# Reshaping a minibinder's interface with a Schlafen AlbA-2 protein

The starting design is a 74-residue minibinder that lays two helices against a Schlafen AlbA-2 domain-containing protein from Cytophagales.

The target sequence, possibly a single domain of that protein: MLSAKKDSEYISLLIMQPEGETLDFKQNISNSEKIAKTLVAFANTSGGKIVIGVSDRKEIIGIDEHEEVFMIERASEKYCQPPVPIYFELYLHENYNYDTEMTEEKYILVVNVPKSSQKHFLLNKKGDLTSYIRIDDRSIPE

The starting binder: MSRERAFRLFVDAIEELLGEDVDSGFRKARHEYRFEKRRRGESVRTITFEELAEILRREAGEDAEAVIERVRRQ

Computed backbone of the complex, before any changes:
């Protein structure tokens, strides 16, 4: 079970950066095969982080960490050959709204993908193997 | 059946029986449902089996019933 950390400075620093060779933002994971392309690309290139729970406009939306962890683990186990090693960090973002007198609690999942010594491939549903690399903010087949 | 297990079983069964387009739609609809629960003042931390079933019905209509039955029997 992941324990949440509170580190507003770190989260702010991540969010301030554009997507790039080692950084990707997702609001949530809707498709395990699609995100597997990025897992493979990070593992094959320089490693990287996927920050889940942040919108395209860099707003903290939050996620259900159990669901996102499942989707990512599924992506690695089912759609990566060999599976891509990953580890998770969970962050809690709290925002007290003085006008409403309510604390908003939102979780952000950071998916860490170390650079791998092995070459990884996407295994699609047809059984085809495709290597991916990370170039700028995109995961590109090679 | 735990809510986490229900979610896992739904995702797998949707992909197997209905395909990835419905799977992606289900995840997006689940996110929107969380927002609506919050607006109603309800807990947003867990979504039950019956709530997942209703989300899928909205997304896939009658095709949802095969998935729901598959998951219910587990």
């Amino acid at each position: 079970m992941l324990s949440a950390k509170k580190d507003s400075e770190y989260i702010s620093l991540l969010i301030m950066q554009p997507e790039g060779e080692t950084l990707d933002f997702k609001q949530n994971i809707s498709n395990s095969e699609k995100i597997a392309k990025t897992l493979v690309a990070f593992a094959n290139t320089s490693g990287g982080k996927i920050v889940i729970g942040v919108s395209d406009r860099k707003e903290i939306i939050g996620i259900d960490e159990h669901e996102e962890v499942f989707m990512i683990e599924r992506a690695s186990e089912k759609y990566c050959q060999p599976p891509v090693p990953i580890y998770f960090e969970l962050y809690l973002h709290e925002n007290y709204n003085y006008d409403t007198e309510m604390t908003e609690e939102k979780y952000i999942l950071v998916v860490n993908v170390p650079k791998s010594s092995q070459k990884h491939f996407l295994l699609n549903k047809k059984g085809d193997l495709t290597s991916y690399i990370r170039i700028d903010d995109r995961s590109i087949p090679e | 059946m735990s809510r986490e297990r229900a979610f896992r079983l739904f995702v797998d069964a949707i992909e197997e029986l209905l395909g990835e387009d419905v799977d992606s739609g289900f995840r997006k609809a689940r996110h929107e449902y969380r927002f609506e629960k919050r607006r109603r003042g309800e807990s947003v931390r867990t979504i039950t089996f019956e709530e997942l079933a209703e989300i899928l019905r909205r997304e896939a209509g009658e095709d949802a019933e095969a998935v729901i039955e598959r998951v219910r029997r587990q």

All structures and outcomes described here are computed predictions, and none comes from an assay.

The binder's first helix lies along a target helix, with binder Phe7, Arg8 and Val11 around target Phe70, and binder Glu15 paired with target Arg74, Lys78 and Lys125. The second helix presents Arg27 and Arg30 to an acidic patch formed by target Asp64, Glu67 and Glu68, and also meets the target loop around Ser30. Each variant is made from, and compared with, the best design so far, called the incumbent.

## 1. Arg27Glu and Arg34Asp

Binder Arg27 forms salt bridges with target Glu67 and Glu68, hydrogen-bonds to the Ile29 backbone and rests against Ser30 and Met71. Binder Arg34 leans on target Ile63. With both made acidic, the variant ranks lower and is set aside. It cannot be placed reliably on the target. Repulsion from the acidic patch is plausible, but neither mutation can be singled out.

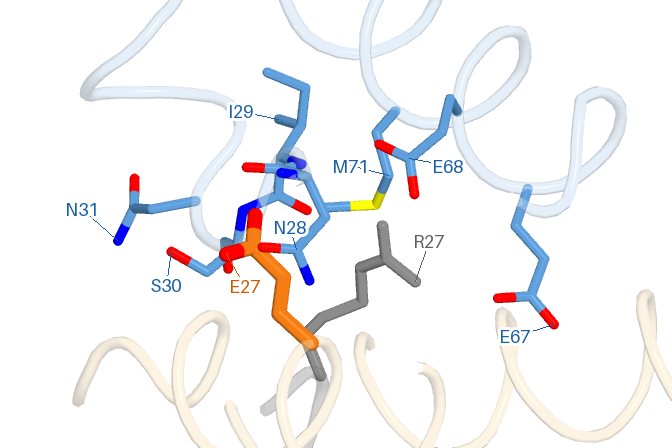
Arg27Glu is laid onto the earlier pose, with the old side chain gray, the new one orange, and target residues including Glu67, Glu68 and Met71 blue. Only one of the repeated predictions is pictured each time, with dashes for its possible hydrogen bonds; the text follows the consensus of the predictions, so the two can differ.

## 2. Arg27Val

The same binder arginine, with its salt bridges and backbone hydrogen bond, now becomes a small hydrophobic residue. This variant outperforms the start in silico and becomes the incumbent. Val27 keeps only the packing against target Ser30 and Met71. Meanwhile, binder Phe7 reaches target Met71, and binder Ser24 and His31 hydrogen-bond to the target backbone at Ser30 and Ile29, respectively. A compact side chain probably lets its neighbours settle against the target.

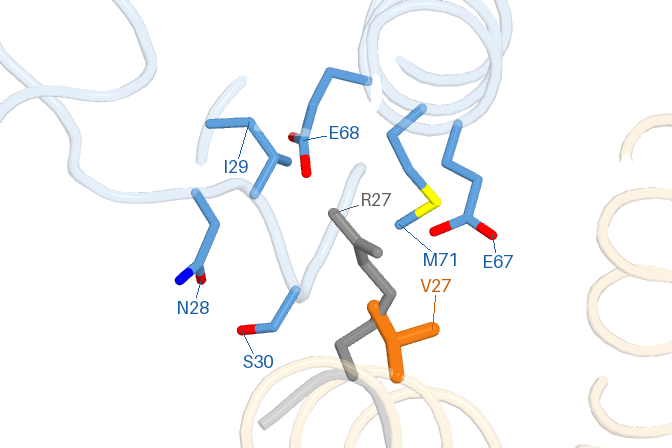
Arg27Val is shown with target Ile29, Ser30, Glu67, Glu68 and Met71.

## 3. Glu15Gln and Arg30Asn

Neutral amides replace binder Glu15, paired with target Arg74, Lys78 and Lys125, and binder Arg30, paired with target Glu67. The result is a far poorer predicted binder, and the incumbent stands. No dependable pose emerges. Losing the acid beside a basic cluster is a likely cause, although that mutation is not tested alone.

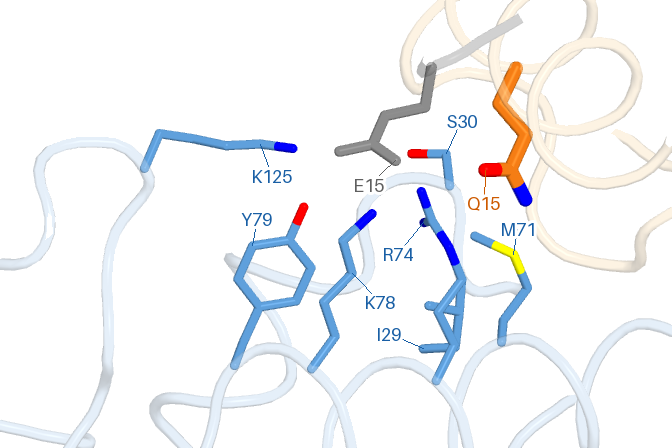
Glu15Gln is overlaid on the earlier pose near target Arg74, Lys78, Tyr79 and Lys125.

## 4. Val11Leu and Gly41Leu

Binder Val11 sits against target Phe70 and Arg74, while Gly41 lies in a binder loop without lasting target contact. Placing leucine at both positions gives a variant that ranks far lower. Its placement is uncertain, so contacts offer no explanation. Leu11 might crowd the interface, or Leu41 might strain the loop.

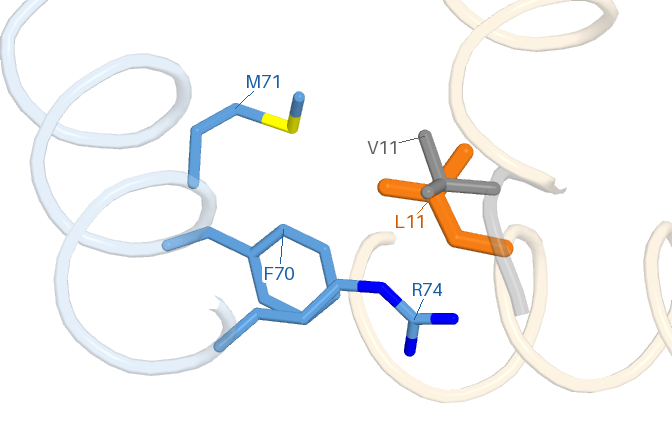
Val11Leu appears beside target Phe70, Met71 and Arg74.

## 5. Arg30Ile

Isoleucine replaces binder Arg30, which forms a salt bridge with target Glu67. The variant ranks higher and is carried forward. Ile30 only grazes Glu67, but binder His31 gains hydrogen bonds to target Ser30 and Glu68. Elsewhere, binder Ser24 loses its hydrogen bond, and salt bridges from binder Asp12 to target Arg74 and binder Glu15 to target Lys125 disappear. The benefit may be indirect, arising from a better-seated His31.

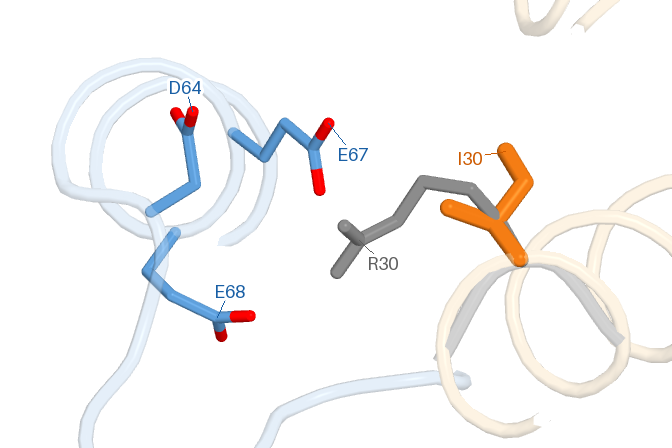
Arg30Ile is drawn with target Asp64, Glu67 and Glu68.

## 6. Glu4His and Phe7His

Histidines replace binder Glu4, which touches target His66, and binder Phe7, which nestles among target Glu67, Phe70 and Met71. The variant underperforms the incumbent in silico by a wide margin. It has no trustworthy pose. A smaller, more polar ring probably suits the hydrophobic patch poorly, though Glu4His may contribute.

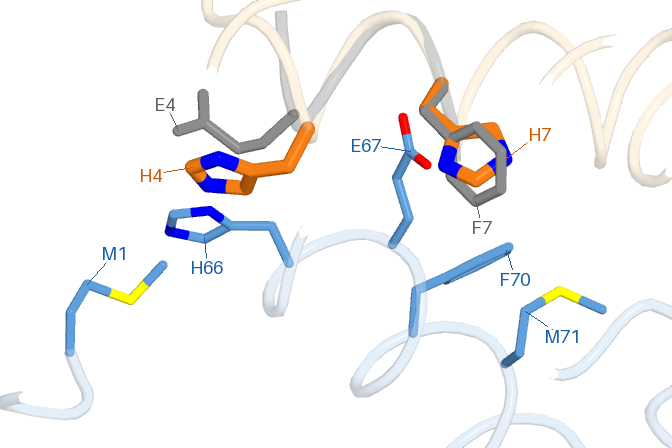
Phe7His and Glu4His are shown with target His66, Glu67, Phe70 and Met71.

## 7. Glu20Pro and Phe35Glu

Proline replaces binder Glu20, a loop residue that contacts target Tyr79 and Lys125 but lies near the like charge of target Glu33. Binder Phe35, with no persistent target contact, becomes glutamate. The pair gives a better predicted binder and a new incumbent. Pro20 rests against target Lys125, and Glu35 brushes target Ile61. Reduced repulsion, a stiffer loop or a more polar surface could each help.

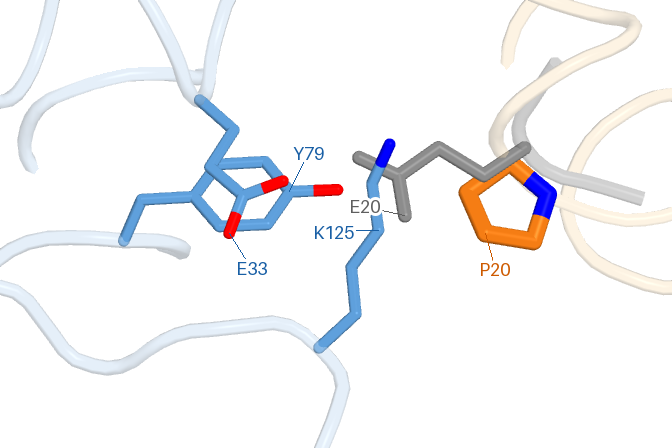
Glu20Pro appears with target Glu33, Tyr79 and Lys125.

## 8. His31Arg

Binder His31 lies against the target loop from Asn28 to Ser30 and hydrogen-bonds to target Asn28, Ser30 and Glu68. With arginine in its place, the variant ranks far lower. Arg31 pairs with target Glu67 and Glu68 and bonds to the Ile29 backbone, but loses Ser30, while binder Ser24 parts from target Asn31. Close fit to this loop seems to matter more than added salt bridges.

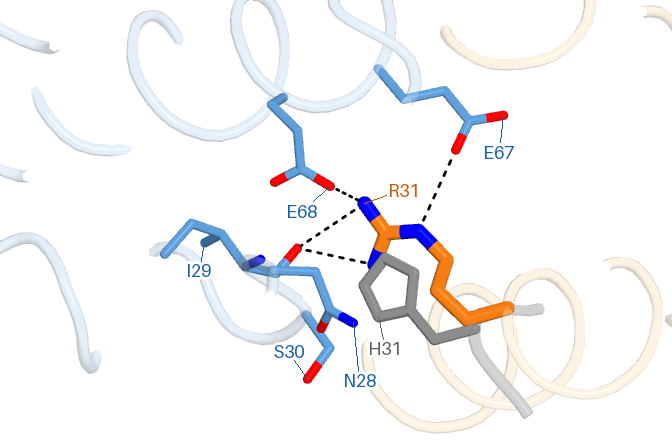
His31Arg is shown among target Asn28, Ile29, Ser30, Glu67 and Glu68.

## 9. Val27Arg

Binder Val27, in contact with target Ser30 and Met71, reverts to arginine. This makes a much poorer predicted binder, so valine stays. Arg27 recovers its original contacts, and binder Glu15 regains target Lys125. However, binder Pro20 and Asp21 lose interactions with that lysine, and binder Ser24 leaves target Asn31. The long side chain may displace the start of the second helix.

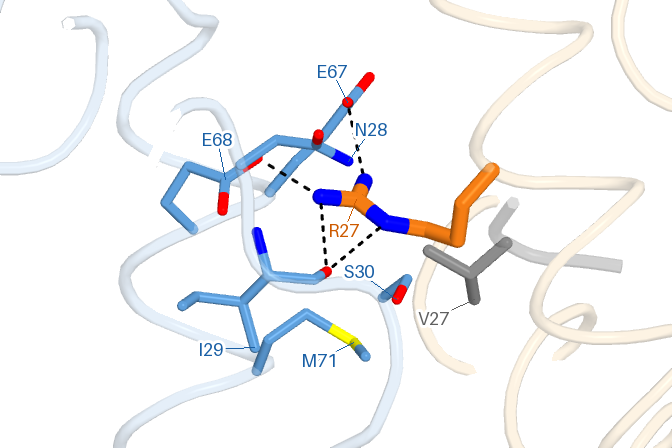
Val27Arg is drawn beside target Ile29, Ser30, Glu67, Glu68 and Met71.

## 10. Pro20Glu and His31Phe

Binder Pro20, which touches target Lys125, reverts to glutamate, and phenylalanine replaces binder His31 at the target's Ser30 loop. The variant ranks far below the incumbent. Glu20 makes only glancing contacts, and Phe31 lies against target Gln27 and Asn28 without histidine's hydrogen bonds. Their loss is a likely cost, but the reversion may share responsibility.

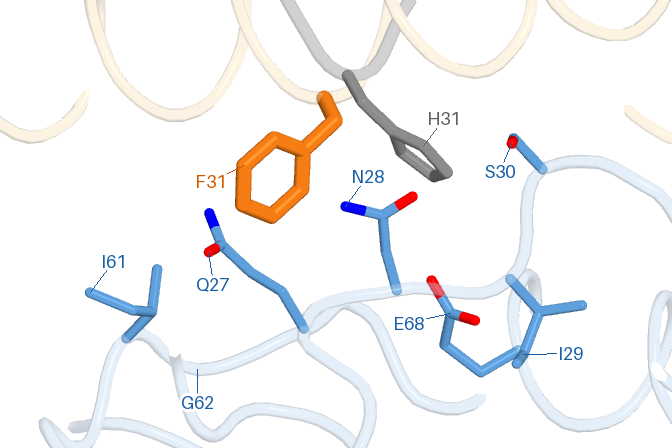
His31Phe appears with target Gln27, Asn28, Ser30 and Glu68.

## 11. Val27Arg and His31Arg

Binder Val27 and His31, both touching target Ser30, become arginines together. In silico, the variant underperforms heavily. Arg27 again pairs with target Glu67 and Glu68, while Arg31 only hydrogen-bonds to target Asn28. As with each mutation alone, binder Ser24 loses target Asn31, suggesting a disturbed fit along the loop.

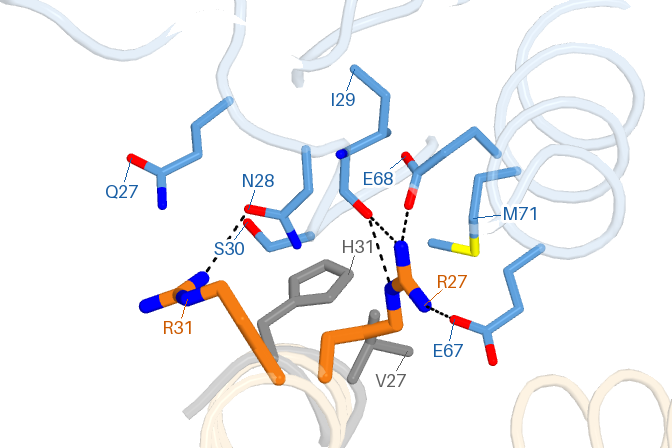
Val27Arg and His31Arg are shown with target Asn28, Ser30, Glu67, Glu68 and Met71.

## 12. Asp23Pro and Ile30Lys

Proline replaces binder Asp23, which pairs with target Arg74, and lysine replaces binder Ile30, which skims target Glu67. This variant ranks higher and takes over as the incumbent. Pro23 scarcely reaches Arg74, while Lys30 lies along Glu67 and forms a salt bridge. Binder His31 exchanges some loop contacts for a hydrogen bond to the target's Ile29 backbone, and binder Arg34 meets target Ile63. Lysine's charge pairing may help, as may proline's rigidity near the start of a helix, but the effects are not separated.

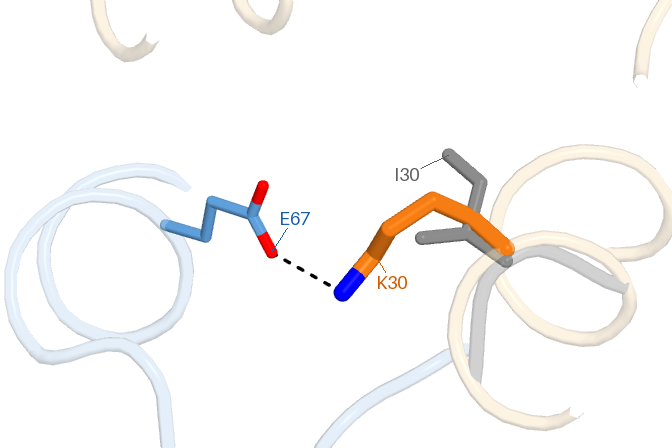
Ile30Lys is drawn with target Glu67.

## 13. Val27Leu and Glu35Gln

Binder Val27, against target Ser30 and Met71, grows to leucine, and binder Glu35, at the fringe of target Gln27 and Ile61, becomes glutamine. The variant is a far poorer predicted binder. Leu27 keeps the same partners and the first helix gains contacts, but binder Ser24 loses target Asn31 and binder His31 loses its backbone hydrogen bond. Extra bulk at position 27 may again unseat the helix, although Glu35Gln could also matter.

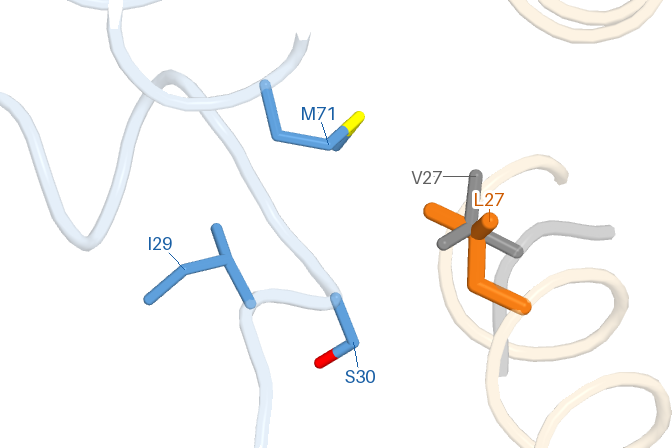
Val27Leu appears beside target Ile29, Ser30 and Met71.

## 14. Lys28Leu and His31Arg

Leucine replaces binder Lys28, which lightly contacts target Ser30. Arginine replaces binder His31, which touches target Asn28 and Ser30 and bonds to the Ile29 backbone. The combination ranks far lower. Leu28 settles against target Ser30, but Arg31 engages only Asn28. Contacts gained elsewhere apparently cannot offset losing the histidine, though leucine's own effect is unknown.

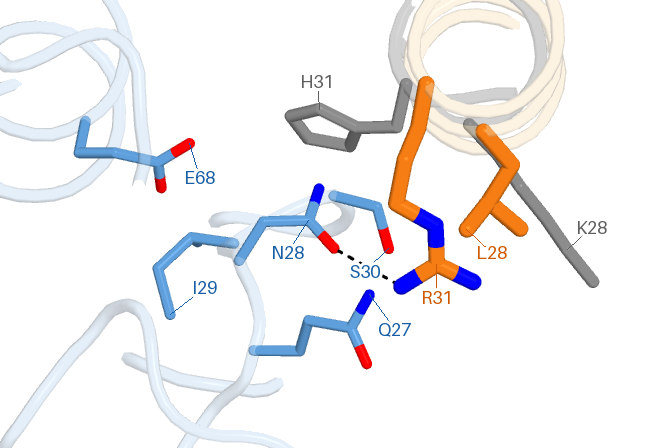
His31Arg and Lys28Leu are shown with target Asn28, Ile29, Ser30 and Glu68.

## 15. His31Tyr

Tyrosine now takes the place of binder His31 against the same target loop. The variant underperforms in silico, and histidine is retained. Tyr31 touches target Asn28 and hydrogen-bonds to Glu68, but gives up Ser30 and the Ile29 backbone. The larger ring probably cannot reproduce histidine's geometry.

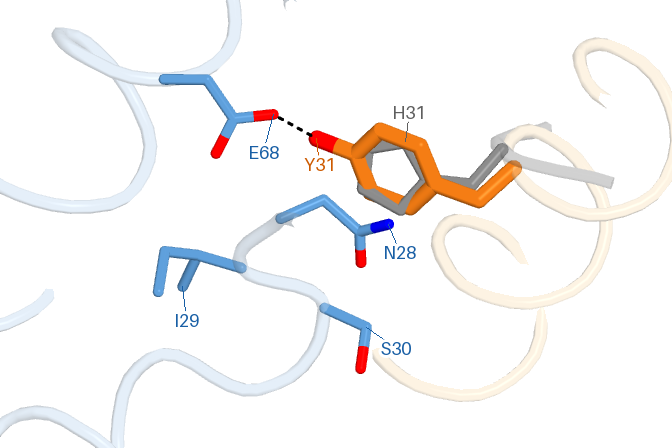
His31Tyr is drawn among target Asn28, Ile29, Ser30 and Glu68.

## 16. Arg3Lys and Ser24Thr

Conservative mutations alter binder Arg3, paired with target Asp64, and binder Ser24, which touches target Asn31. The variant ranks about level with the incumbent, which stays. Lys3 loses the salt bridge, Thr24 keeps its contact, and binder Lys28 meets target Ser30. These changes may be minor or may cancel.

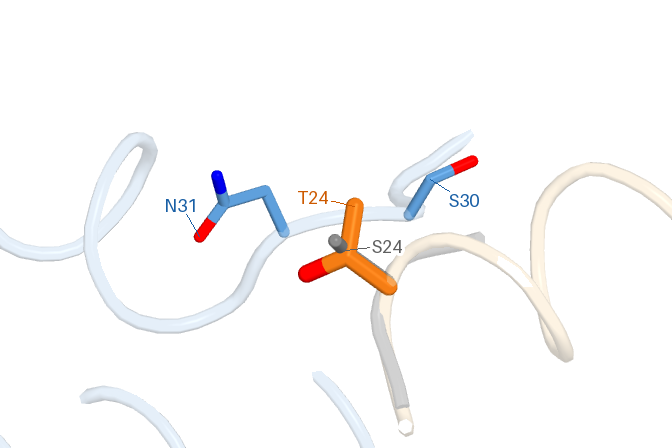
Ser24Thr appears with target Ser30 and Asn31.

## What the target wants from a binder

The best design is variant 12, which ranks far higher than the start and has a confidently predicted interface. It carries Glu20Pro, Asp23Pro, Arg27Val, Arg30Lys and Phe35Glu.

Its sequence: MSRERAFRLFVDAIEELLGPDVPSGFVKAKHEYREEKRRRGESVRTITFEELAEILRREAGEDAEAVIERVRRQ

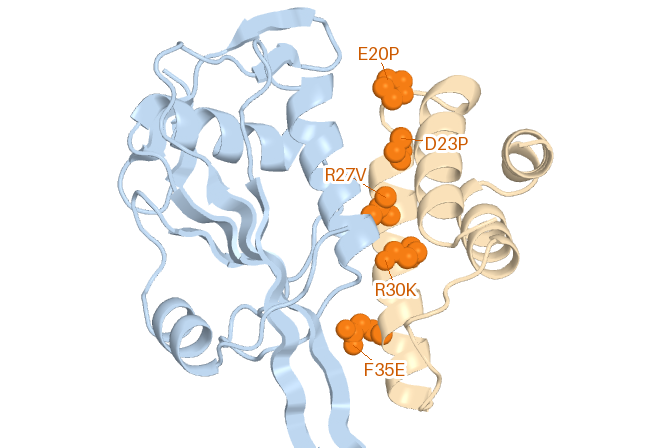
The final complex shows the target in pale blue and the binder in pale orange, with side chains that differ from the start as orange spheres.

On the binder's first helix, the predictions favor keeping hydrophobic Phe7 and Val11 around target Phe70, and acidic Glu15 facing target Arg74 and Lys78. Each of these preferences rests on a double mutation.

The clearest preferences lie on the second helix: a compact valine at binder position 27, against target Ser30 and Met71, and histidine at 31, fitted to the target's Asn28–Ser30 loop. At binder position 30, isoleucine is favored over arginine, and lysine facing target Glu67 ranks higher still when accompanied by Pro23. Binder Pro20, beside target Lys125, is likewise favored in combination with Glu35.

The predictions disfavor arginine at binder positions 27 and 31, larger rings at 31 and possibly even leucine at 27. Salt bridges to the target's acidic patch appear worthwhile only when they preserve the fit against the neighbouring loop.